A minibinder on TatD: pairing with an edge strand beside an oily helix

The site considered here sets two chemical problems side by side. One part is an oily helix surface, which asks for apolar side chains that bury it well. The other is a strand with exposed backbone, which asks for a partner strand to satisfy its hydrogen bonds, and polar and charged side chains lie close by. A binder has to cover the first without leaving the second unpaired. The target is the hydrolase TatD from bacteria, a member of a family of metal-dependent nucleases, and the chain shown may be only one domain of it. The complexes are predicted structures and the binding outcomes are computed from their interfaces; nothing here is measured.

Target sequence: MVFDTQLKLAREFSLPVIIHSRGAWQDCFQMTKDAGIEKAVFHWYSGPIEILDKIIENGYLVSCTPALEYSRELRSVIEKTPLERILVETDSPVRYKSQHPYNAEPKHVLKTLFCLAKLKNISIINAEEITTSNAKRFFNIKKSSS

Starting binder sequence: RPPYYAHTNANGDDALTSLDVDDDTVLIVIRKGDDIYVFLYDEDTGSLTKLDPDDFDIADLLAALQ

This is the structural model for those sequences.
């Protein structure tokens, strides 16, 4: 299966991985862990809380999208996930050069940050600061010593 | 019906992406630092073959990594 090969190559090259589970929550988690992946984010995780607990215990992240506004399942996941383990993503294919390291469209990111801040009972500025810090660590975004 | 899959996006310097060549063949493209690596995965045999990135149009490889 190509998924196994993608994980093995990512491990070999020490790459962070974005996991698209497509409903196979347990299998994708187990394969990611068994491959020795150090940095994984489970894209738009909306699966069982028991698997979420394992994701968090292993130091992995989950992401949220503008679907946070309308998805009960995603809101439930995000409510139970520590803020330090959350990335903010967009479902827009358009890339922007922005302060955010994951090329998000500004209006979609702002919408998601507003919903996240509300769920976590924090300011939108704090939600932005923390999730940006999470993304910088995850993607190892650094400028070379200039 | 795409199976579950892994990638990394190009937000950082490094990326891994996959392109379906046909029903049983996947091209995996990796950027690590200044280097590009290309692999061909055959679902029928389970084989993984490293290809020479110079055999490809560089613009196509870079677009895949976006």
């Amino acid at each position: 299966m190509v998924f196994d090969t993608q994980l093995k190559l990512a491990r070999e090259f020490s790459l962070p991985v974005i996991i698209h589970s497509r409903g196979a929550w347990q299998d994708c988690f187990q394969m990611t862990k068994d491959a020795g992946i150090e940095k994984a984010v489970f894209h738009w995780y909306s699966g069982p809380i028991e698997i979420l607990d394992k994701i968090i215990e292993n130091g992995y992240l989950v992401s949220c999208t503008p679907a946070l506004e309308y998805s009960r399942e995603l809101r439930s996941v995000i409510e139970k996930t520590p803020l330090e383990r959350i990335l903010v993503e967009t479902d827009s294919p358009v890339r922007y050069k922005s302060q955010h390291p994951y090329n998000a469209e500004p209006k979609h990111v702002l919408k998601t940050l507003f919903c996240l801040a509300k769920l976590k009972n924090i300011s939108i500025i704090n939600a932005e600061e923390i999730t940006t810090s999470n993304a910088k660590r995850f993607f190892n975004i650094k400028k070379s010593s200039s | 019906r795409p199976p579950y899959y892994a990638h990394t996006n190009a937000n950082g310097d490094d990326a891994l992406t996959s392109l379906d060549v046909d029903d049983d063949t996947v091209l995996i493209v990796i950027r690590k630092g200044d280097d590009i690596y290309v692999f061909l995965y055959d679902e029928d045999t389970g084989s993984l073959t490293k290809l020479d990135p110079d055999d490809f149009d560089i613009a196509d490889l870079l677009a895949a990594l976006q």

In the starting model, the binder's first strand runs along the target's I18 and H20, while its other strands cover the target's helix around V2, T5, L9 and F13. The binder's Y4, just before that first strand, sits among the target's M1, F3, S21, A24, C28 and M31. Each variant below is compared with the parent sequence, the best design up to that point.

The first variant carries two swaps, P to A at position 2 and Y to H at position 5. P2 lies in the leading loop, near the target's R22. Y5, on the first strand, pairs with the target's H20 through the backbone, forms a further hydrogen bond to it and covers it with its ring. Bearing both substitutions, the binder is predicted to bind the target much less strongly. A2 has no steady contact, and H5 only grazes the target's I18. The smaller, more polar histidine ring probably covers H20 poorly, though the share of P2A is unknown. The parent sequence stays.

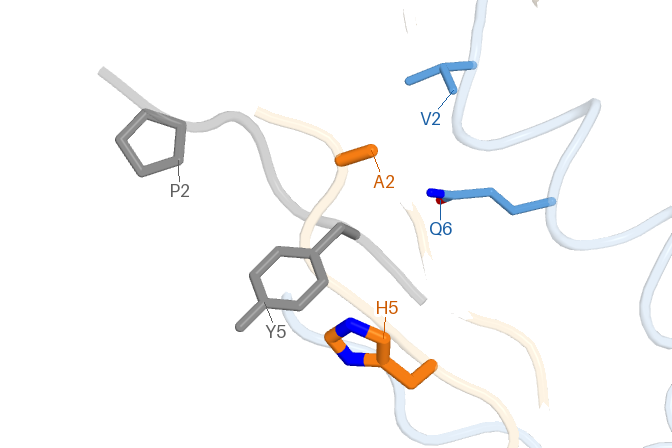
Y to H at position 5, with P to A at position 2, near the target's V2 and Q6; the old side chain is gray, the new one orange and the target's residues blue. Dashes in these pictures mark polar contacts in a single prediction; the description keeps to bonds found in a majority of the models.

The next variant joins T to V at position 8 with K to W at position 32. T8's side chain hydrogen-bonds to the backbone of the target's P16; K32, on the third strand, does the same to the backbone of F13 and also lies against that residue. The double variant's predicted grip on the target is much looser than before. V8 now meets the target's L15 and V17, and W32 meets F13 and L15. Apolar contact is gained but both side-chain hydrogen bonds go, which may be the cost. The parent sequence is kept.

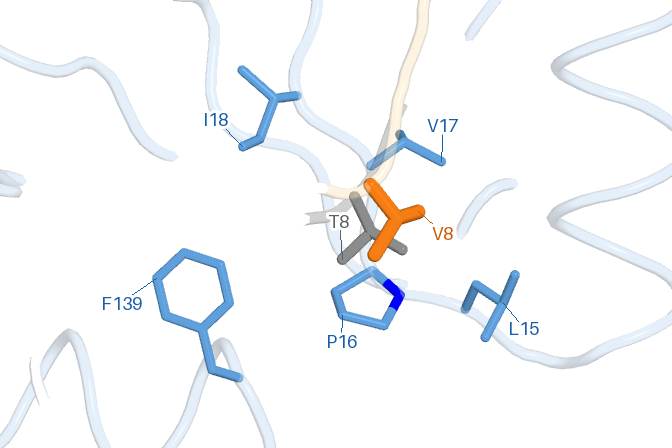
T to V at position 8, with the target's L15, P16, V17, I18 and F139.

At position 5 again, Y to Q is made alone, replacing the ring that covers the target's H20. After this swap, the binder is expected to hold on to the target more loosely than the parent sequence does. Q5 keeps the backbone pairing with H20 but not the packing or the further hydrogen bond, and T8 loses its bond to P16. The likely reason is the missing aromatic surface. The parent sequence stands.

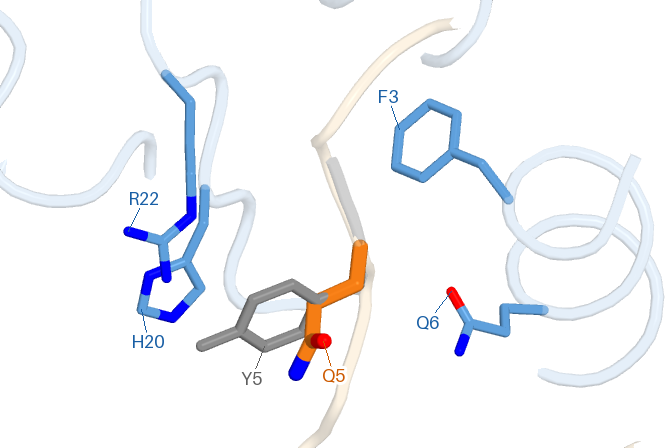
Y to Q at position 5, with the target's F3, Q6, H20 and R22.

Two neighbours change together next: Y to L at position 4, in the pocket lined by the target's M1, F3, A24, C28 and M31, and Y to F at position 5, over H20. Bearing these substitutions, the binder is modelled as binding the target less strongly. F5 still pairs with H20 and covers it. L4 touches M1, F3 and S21 but no longer A24, C28 or M31, perhaps because leucine is too small to fill the pocket. The variant is set aside.

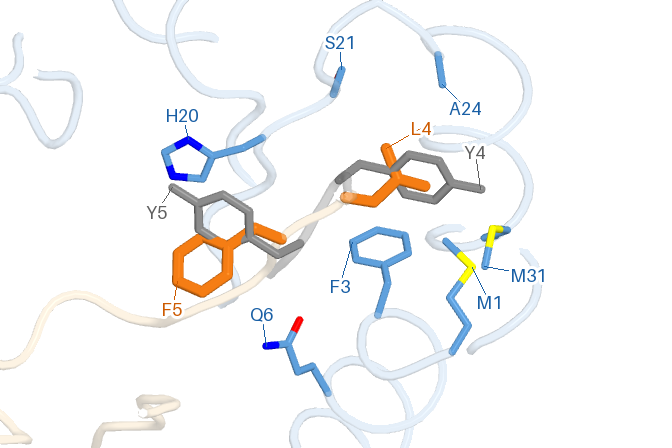
Y to L at position 4 and Y to F at position 5, with the target's M1, F3, Q6, H20, S21, A24 and M31.

Position 6 then goes from A to S. A6 sits on the first strand against the target's F3, and its backbone hydrogen-bonds to the target's Q6. The A6S variant's computed grip on the target is much looser than before. S6 makes only slight contact with V17 and I18, and the neighbouring Y5 loses its backbone pairing with H20. A plausible reading is that a polar hydroxyl is poorly placed beside F3. The parent sequence is unchanged.

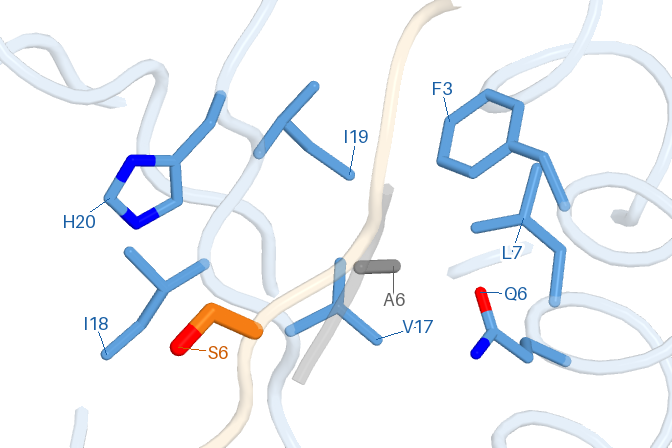
A to S at position 6, with the target's F3, Q6, L7, V17, I18, I19 and H20.

On the oily face, I to L at position 28 is paired with L to M at position 48. I28 rests on the target's L9, and L48 on T5 and L9. After both swaps, the binder is predicted to hold on to the target far more loosely than the parent sequence does. Yet L28 reaches T5 as well as L9, and M48 still touches L9. The contacts do not explain so large a drop, and the two swaps cannot be separated. The parent sequence remains.

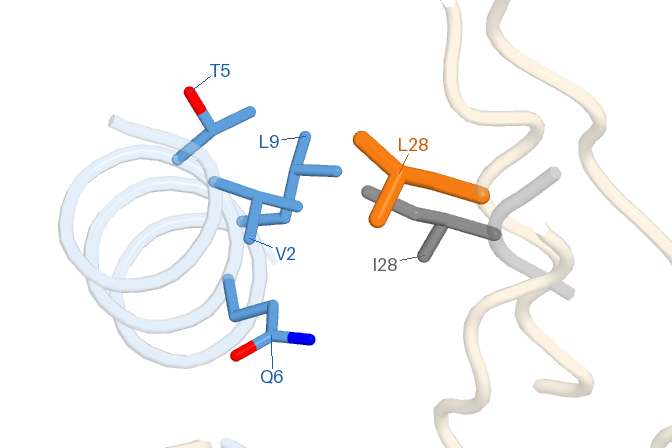
I to L at position 28, with the target's V2, T5, Q6 and L9.

Now H to Q at position 7 comes with N to Q at position 11. H7 pairs with the target's I18 through the backbone, packs against it and hydrogen-bonds to H20; N11, in the loop after the strand, is only lightly in touch with F139 and I141. Bearing the two substitutions, the binder is expected to bind the target less strongly. Q7 keeps the pairing and touches H20 but loses the hydrogen bond to it, while Q11 settles on F139. That lost bond may matter, though T8's bond to P16 goes too. The parent sequence holds.

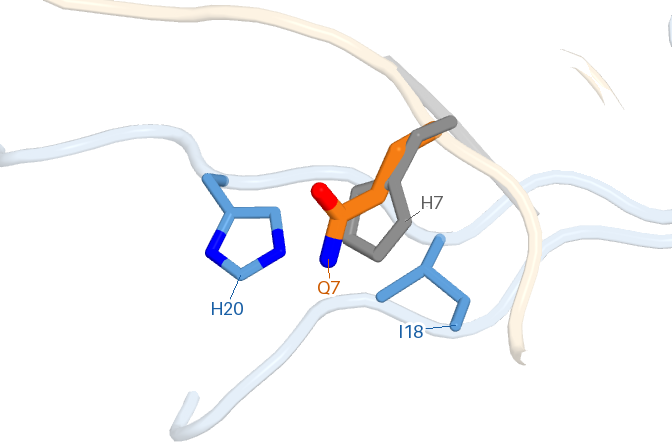
H to Q at position 7, with the target's I18 and H20.

K to Y at position 32 is tried by itself, at the lysine that both covers the target's F13 and bonds to its backbone. The K32Y variant's predicted grip on the target is much looser than before. Y32 still lies against F13, but the hydrogen bond is gone, as is T8's bond to P16. Aromatic contact alone does not seem to replace the lysine's charged, flexible chain. The parent sequence is retained.

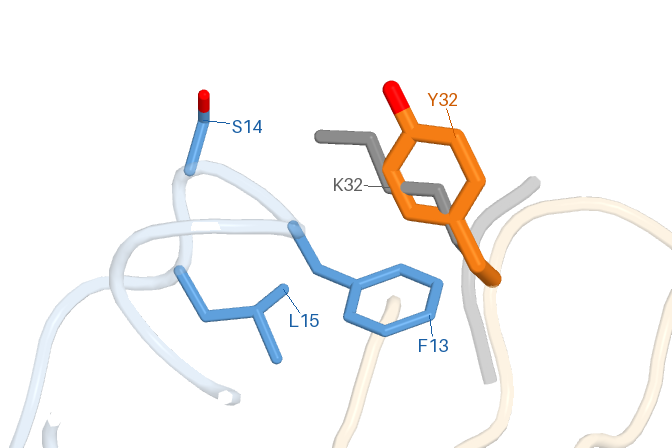
K to Y at position 32, with the target's F13, S14 and L15.

The following variant has Y to M at position 4, in the pocket around the target's F3 and C28, and E to L at position 43, a loop residue just brushing M1 and V2. After these swaps, the binder is modelled as holding on to the target about as tightly as the parent sequence does. M4 keeps M1, F3, A24 and C28, and L43 still only brushes V2. Methionine is long and apolar, which may let it stand in for the tyrosine. With no gain, the parent sequence stays.

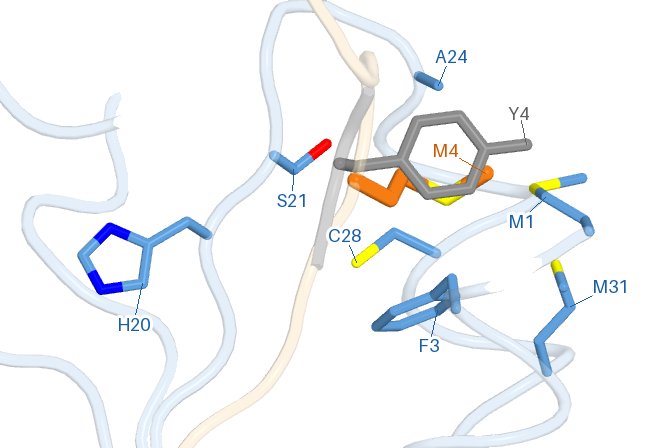
Y to M at position 4, with the target's M1, F3, H20, S21, A24, C28 and M31.

A to E at position 6 is combined with D to F at position 14. A6 faces the target's F3, and D14, on the second strand, lies against L15. Bearing both substitutions, the binder is predicted to bind the target much less strongly. The modelled placement is too uncertain for contacts to be read. A large, charged side chain in alanine's place beside F3 is a likely problem, but D14F may contribute. The parent sequence is kept.

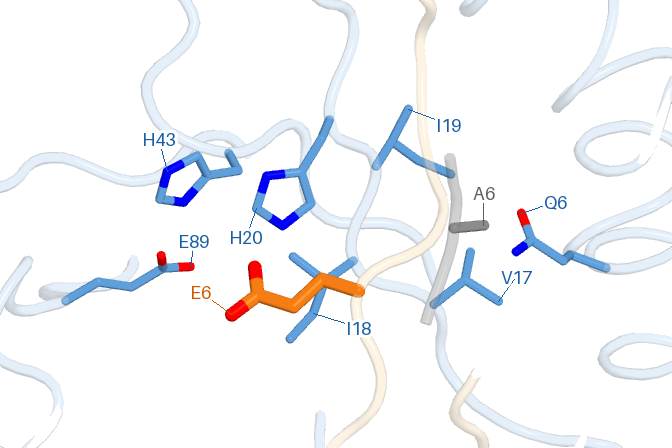
A to E at position 6, the variant laid onto the earlier design's pose, with the target's Q6, V17, I18, I19, H20, H43 and E89.

Two tryptophans come next, H to W at position 7, beside the target's I18 and H20, and K to W at position 32, beside F13. The double variant's computed grip on the target is much looser than before. Again the model settles on no trustworthy arrangement. Both replacements are bulky and uncharged, which may suit neither place, but neither is isolated here. The parent sequence continues.

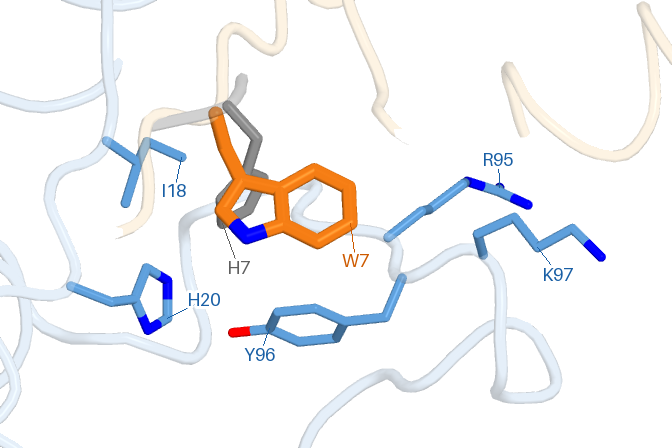
H to W at position 7, with the target's I18, H20, R95, Y96 and K97.

The next pair is T to A at position 8, removing the side chain that bonds to the backbone of the target's P16, and L to M at position 16, on the second strand over L9, A10 and L15. After the two swaps, the binder is expected to hold on to the target more tightly than the parent sequence does. A8 rests on L15 and M16 on Q6. A small apolar residue may suit L15, but the contacts do not clearly account for the gain or divide it between the swaps. Both are carried forward in a new parent sequence.

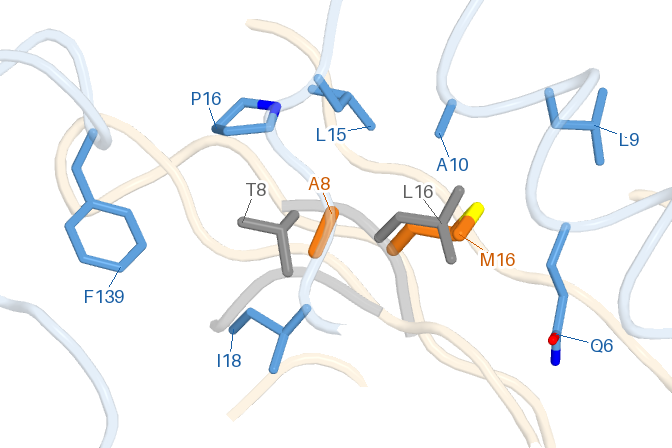
T to A at position 8 and L to M at position 16, with the target's Q6, L9, A10, L15, P16, I18 and F139.

On that background, N to R at position 9 is made alone. N9 lies on the first strand, in light contact with the target's P16, I18 and F139. Bearing the N9R substitution, the binder is predicted to bind the target more strongly. R9 lies firmly against F139, and M16 adds contact with A10, although Y5 gives up a hydrogen bond to R22. The longer side chain probably covers more of the F139 ring. R9 joins the parent sequence.

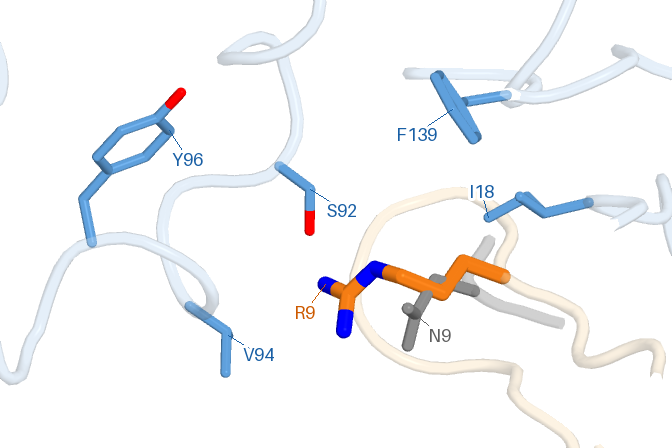
N to R at position 9, with the target's I18, S92, V94, Y96 and F139.

Y to F at position 5, over the target's H20, now accompanies E to L at position 43, near M1 and V2. The double variant's modelled grip on the target is no tighter or looser than before. F5 retains the backbone pairing and the packing on H20 without the further hydrogen bond, and L43 lies against V2. The ring seems to matter more than the hydroxyl, unless L43 is making up for a loss. The parent sequence does not change.

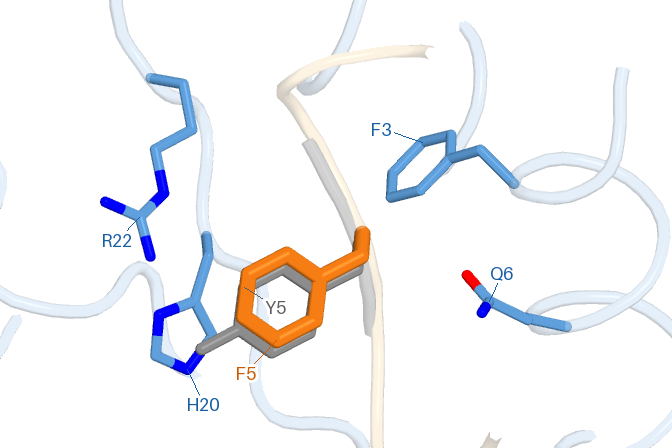
Y to F at position 5, with the target's F3, Q6, H20 and R22.

Next come H to E at position 7, which pairs with the target's I18 and bonds to H20, and D to K at position 42, on the fourth strand with no steady contact. After these swaps, the binder is predicted to hold on to the target more tightly than the parent sequence does. E7 keeps the pairing and the bond to H20 and now packs on H20 too; K42 still touches nothing steadily. A negative charge may suit the histidine, though a contribution from K42 cannot be excluded. Both swaps enter the parent sequence.

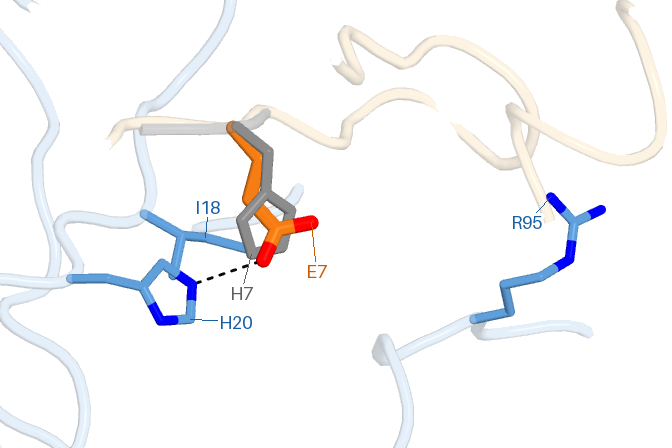
H to E at position 7, with the target's I18, H20 and R95.

P to H at position 2, over the target's R22, is joined by A to F at position 10, at the end of the first strand against P16. Bearing both substitutions, the binder is modelled as binding the target much less strongly. H2 moves to V2, while F10 spreads over P16, F139 and N140. Meanwhile Y4 loses R22 and N11 loses its hydrogen bond to N140. The bulky phenylalanine may crowd this edge, but the swaps are not separated. The parent sequence is left as it was.

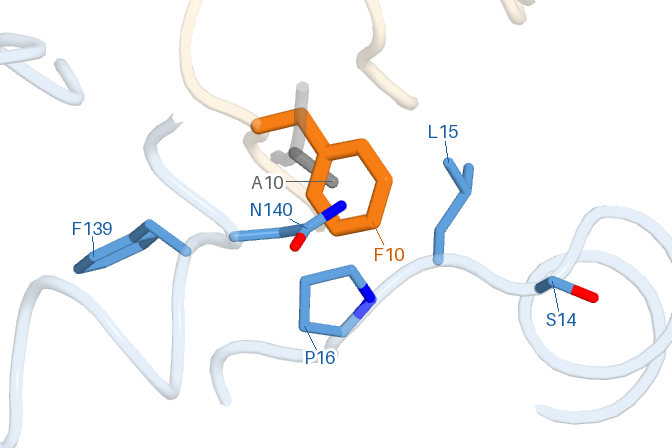
A to F at position 10, with the target's S14, L15, P16, F139 and N140.

The best design is therefore the parent sequence carrying H7E, T8A, N9R, L16M and D42K, predicted to bind far more strongly than the starting binder.

Final binder sequence: RPPYYAEARANGDDAMTSLDVDDDTVLIVIRKGDDIYVFLYKEDTGSLTKLDPDDFDIADLLAALQ

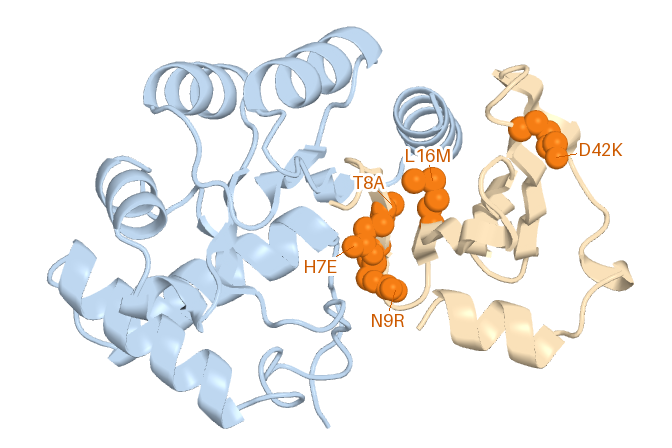
The whole final complex, target pale blue and binder pale orange, with the side chains that differ from the start as orange spheres.

What the predictions favor at this site is a first strand that stays paired with the target's I18 and H20, with each side chain matched to its neighbour. Position 5 wants a large aromatic ring over H20: glutamine alone weakens the binder, while phenylalanine holds even in one pairing. Position 6 wants alanine beside F3, since serine alone is costly. Position 7 appears to favor glutamate near H20, and position 8 a small apolar residue by L15, though both gains came with companion swaps. Position 9 favors arginine against F139, the one gain seen in isolation. Position 4 needs a long, largely apolar side chain for the pocket around F3 and C28; methionine may serve, leucine looks too short. Position 32 favors lysine, which reaches the backbone of F13 while covering its ring; tyrosine alone fails there.

On the helix, I28 and L48 are best left together as they are, for reasons the contacts do not show, while methionine at position 16 is acceptable at least beside A8. The things to avoid are polar or charged groups beside F3, aromatic replacements for K32, and probably extra bulk at position 10. More contact is not by itself a better fit: several variants gain apolar contacts and are still predicted to bind worse.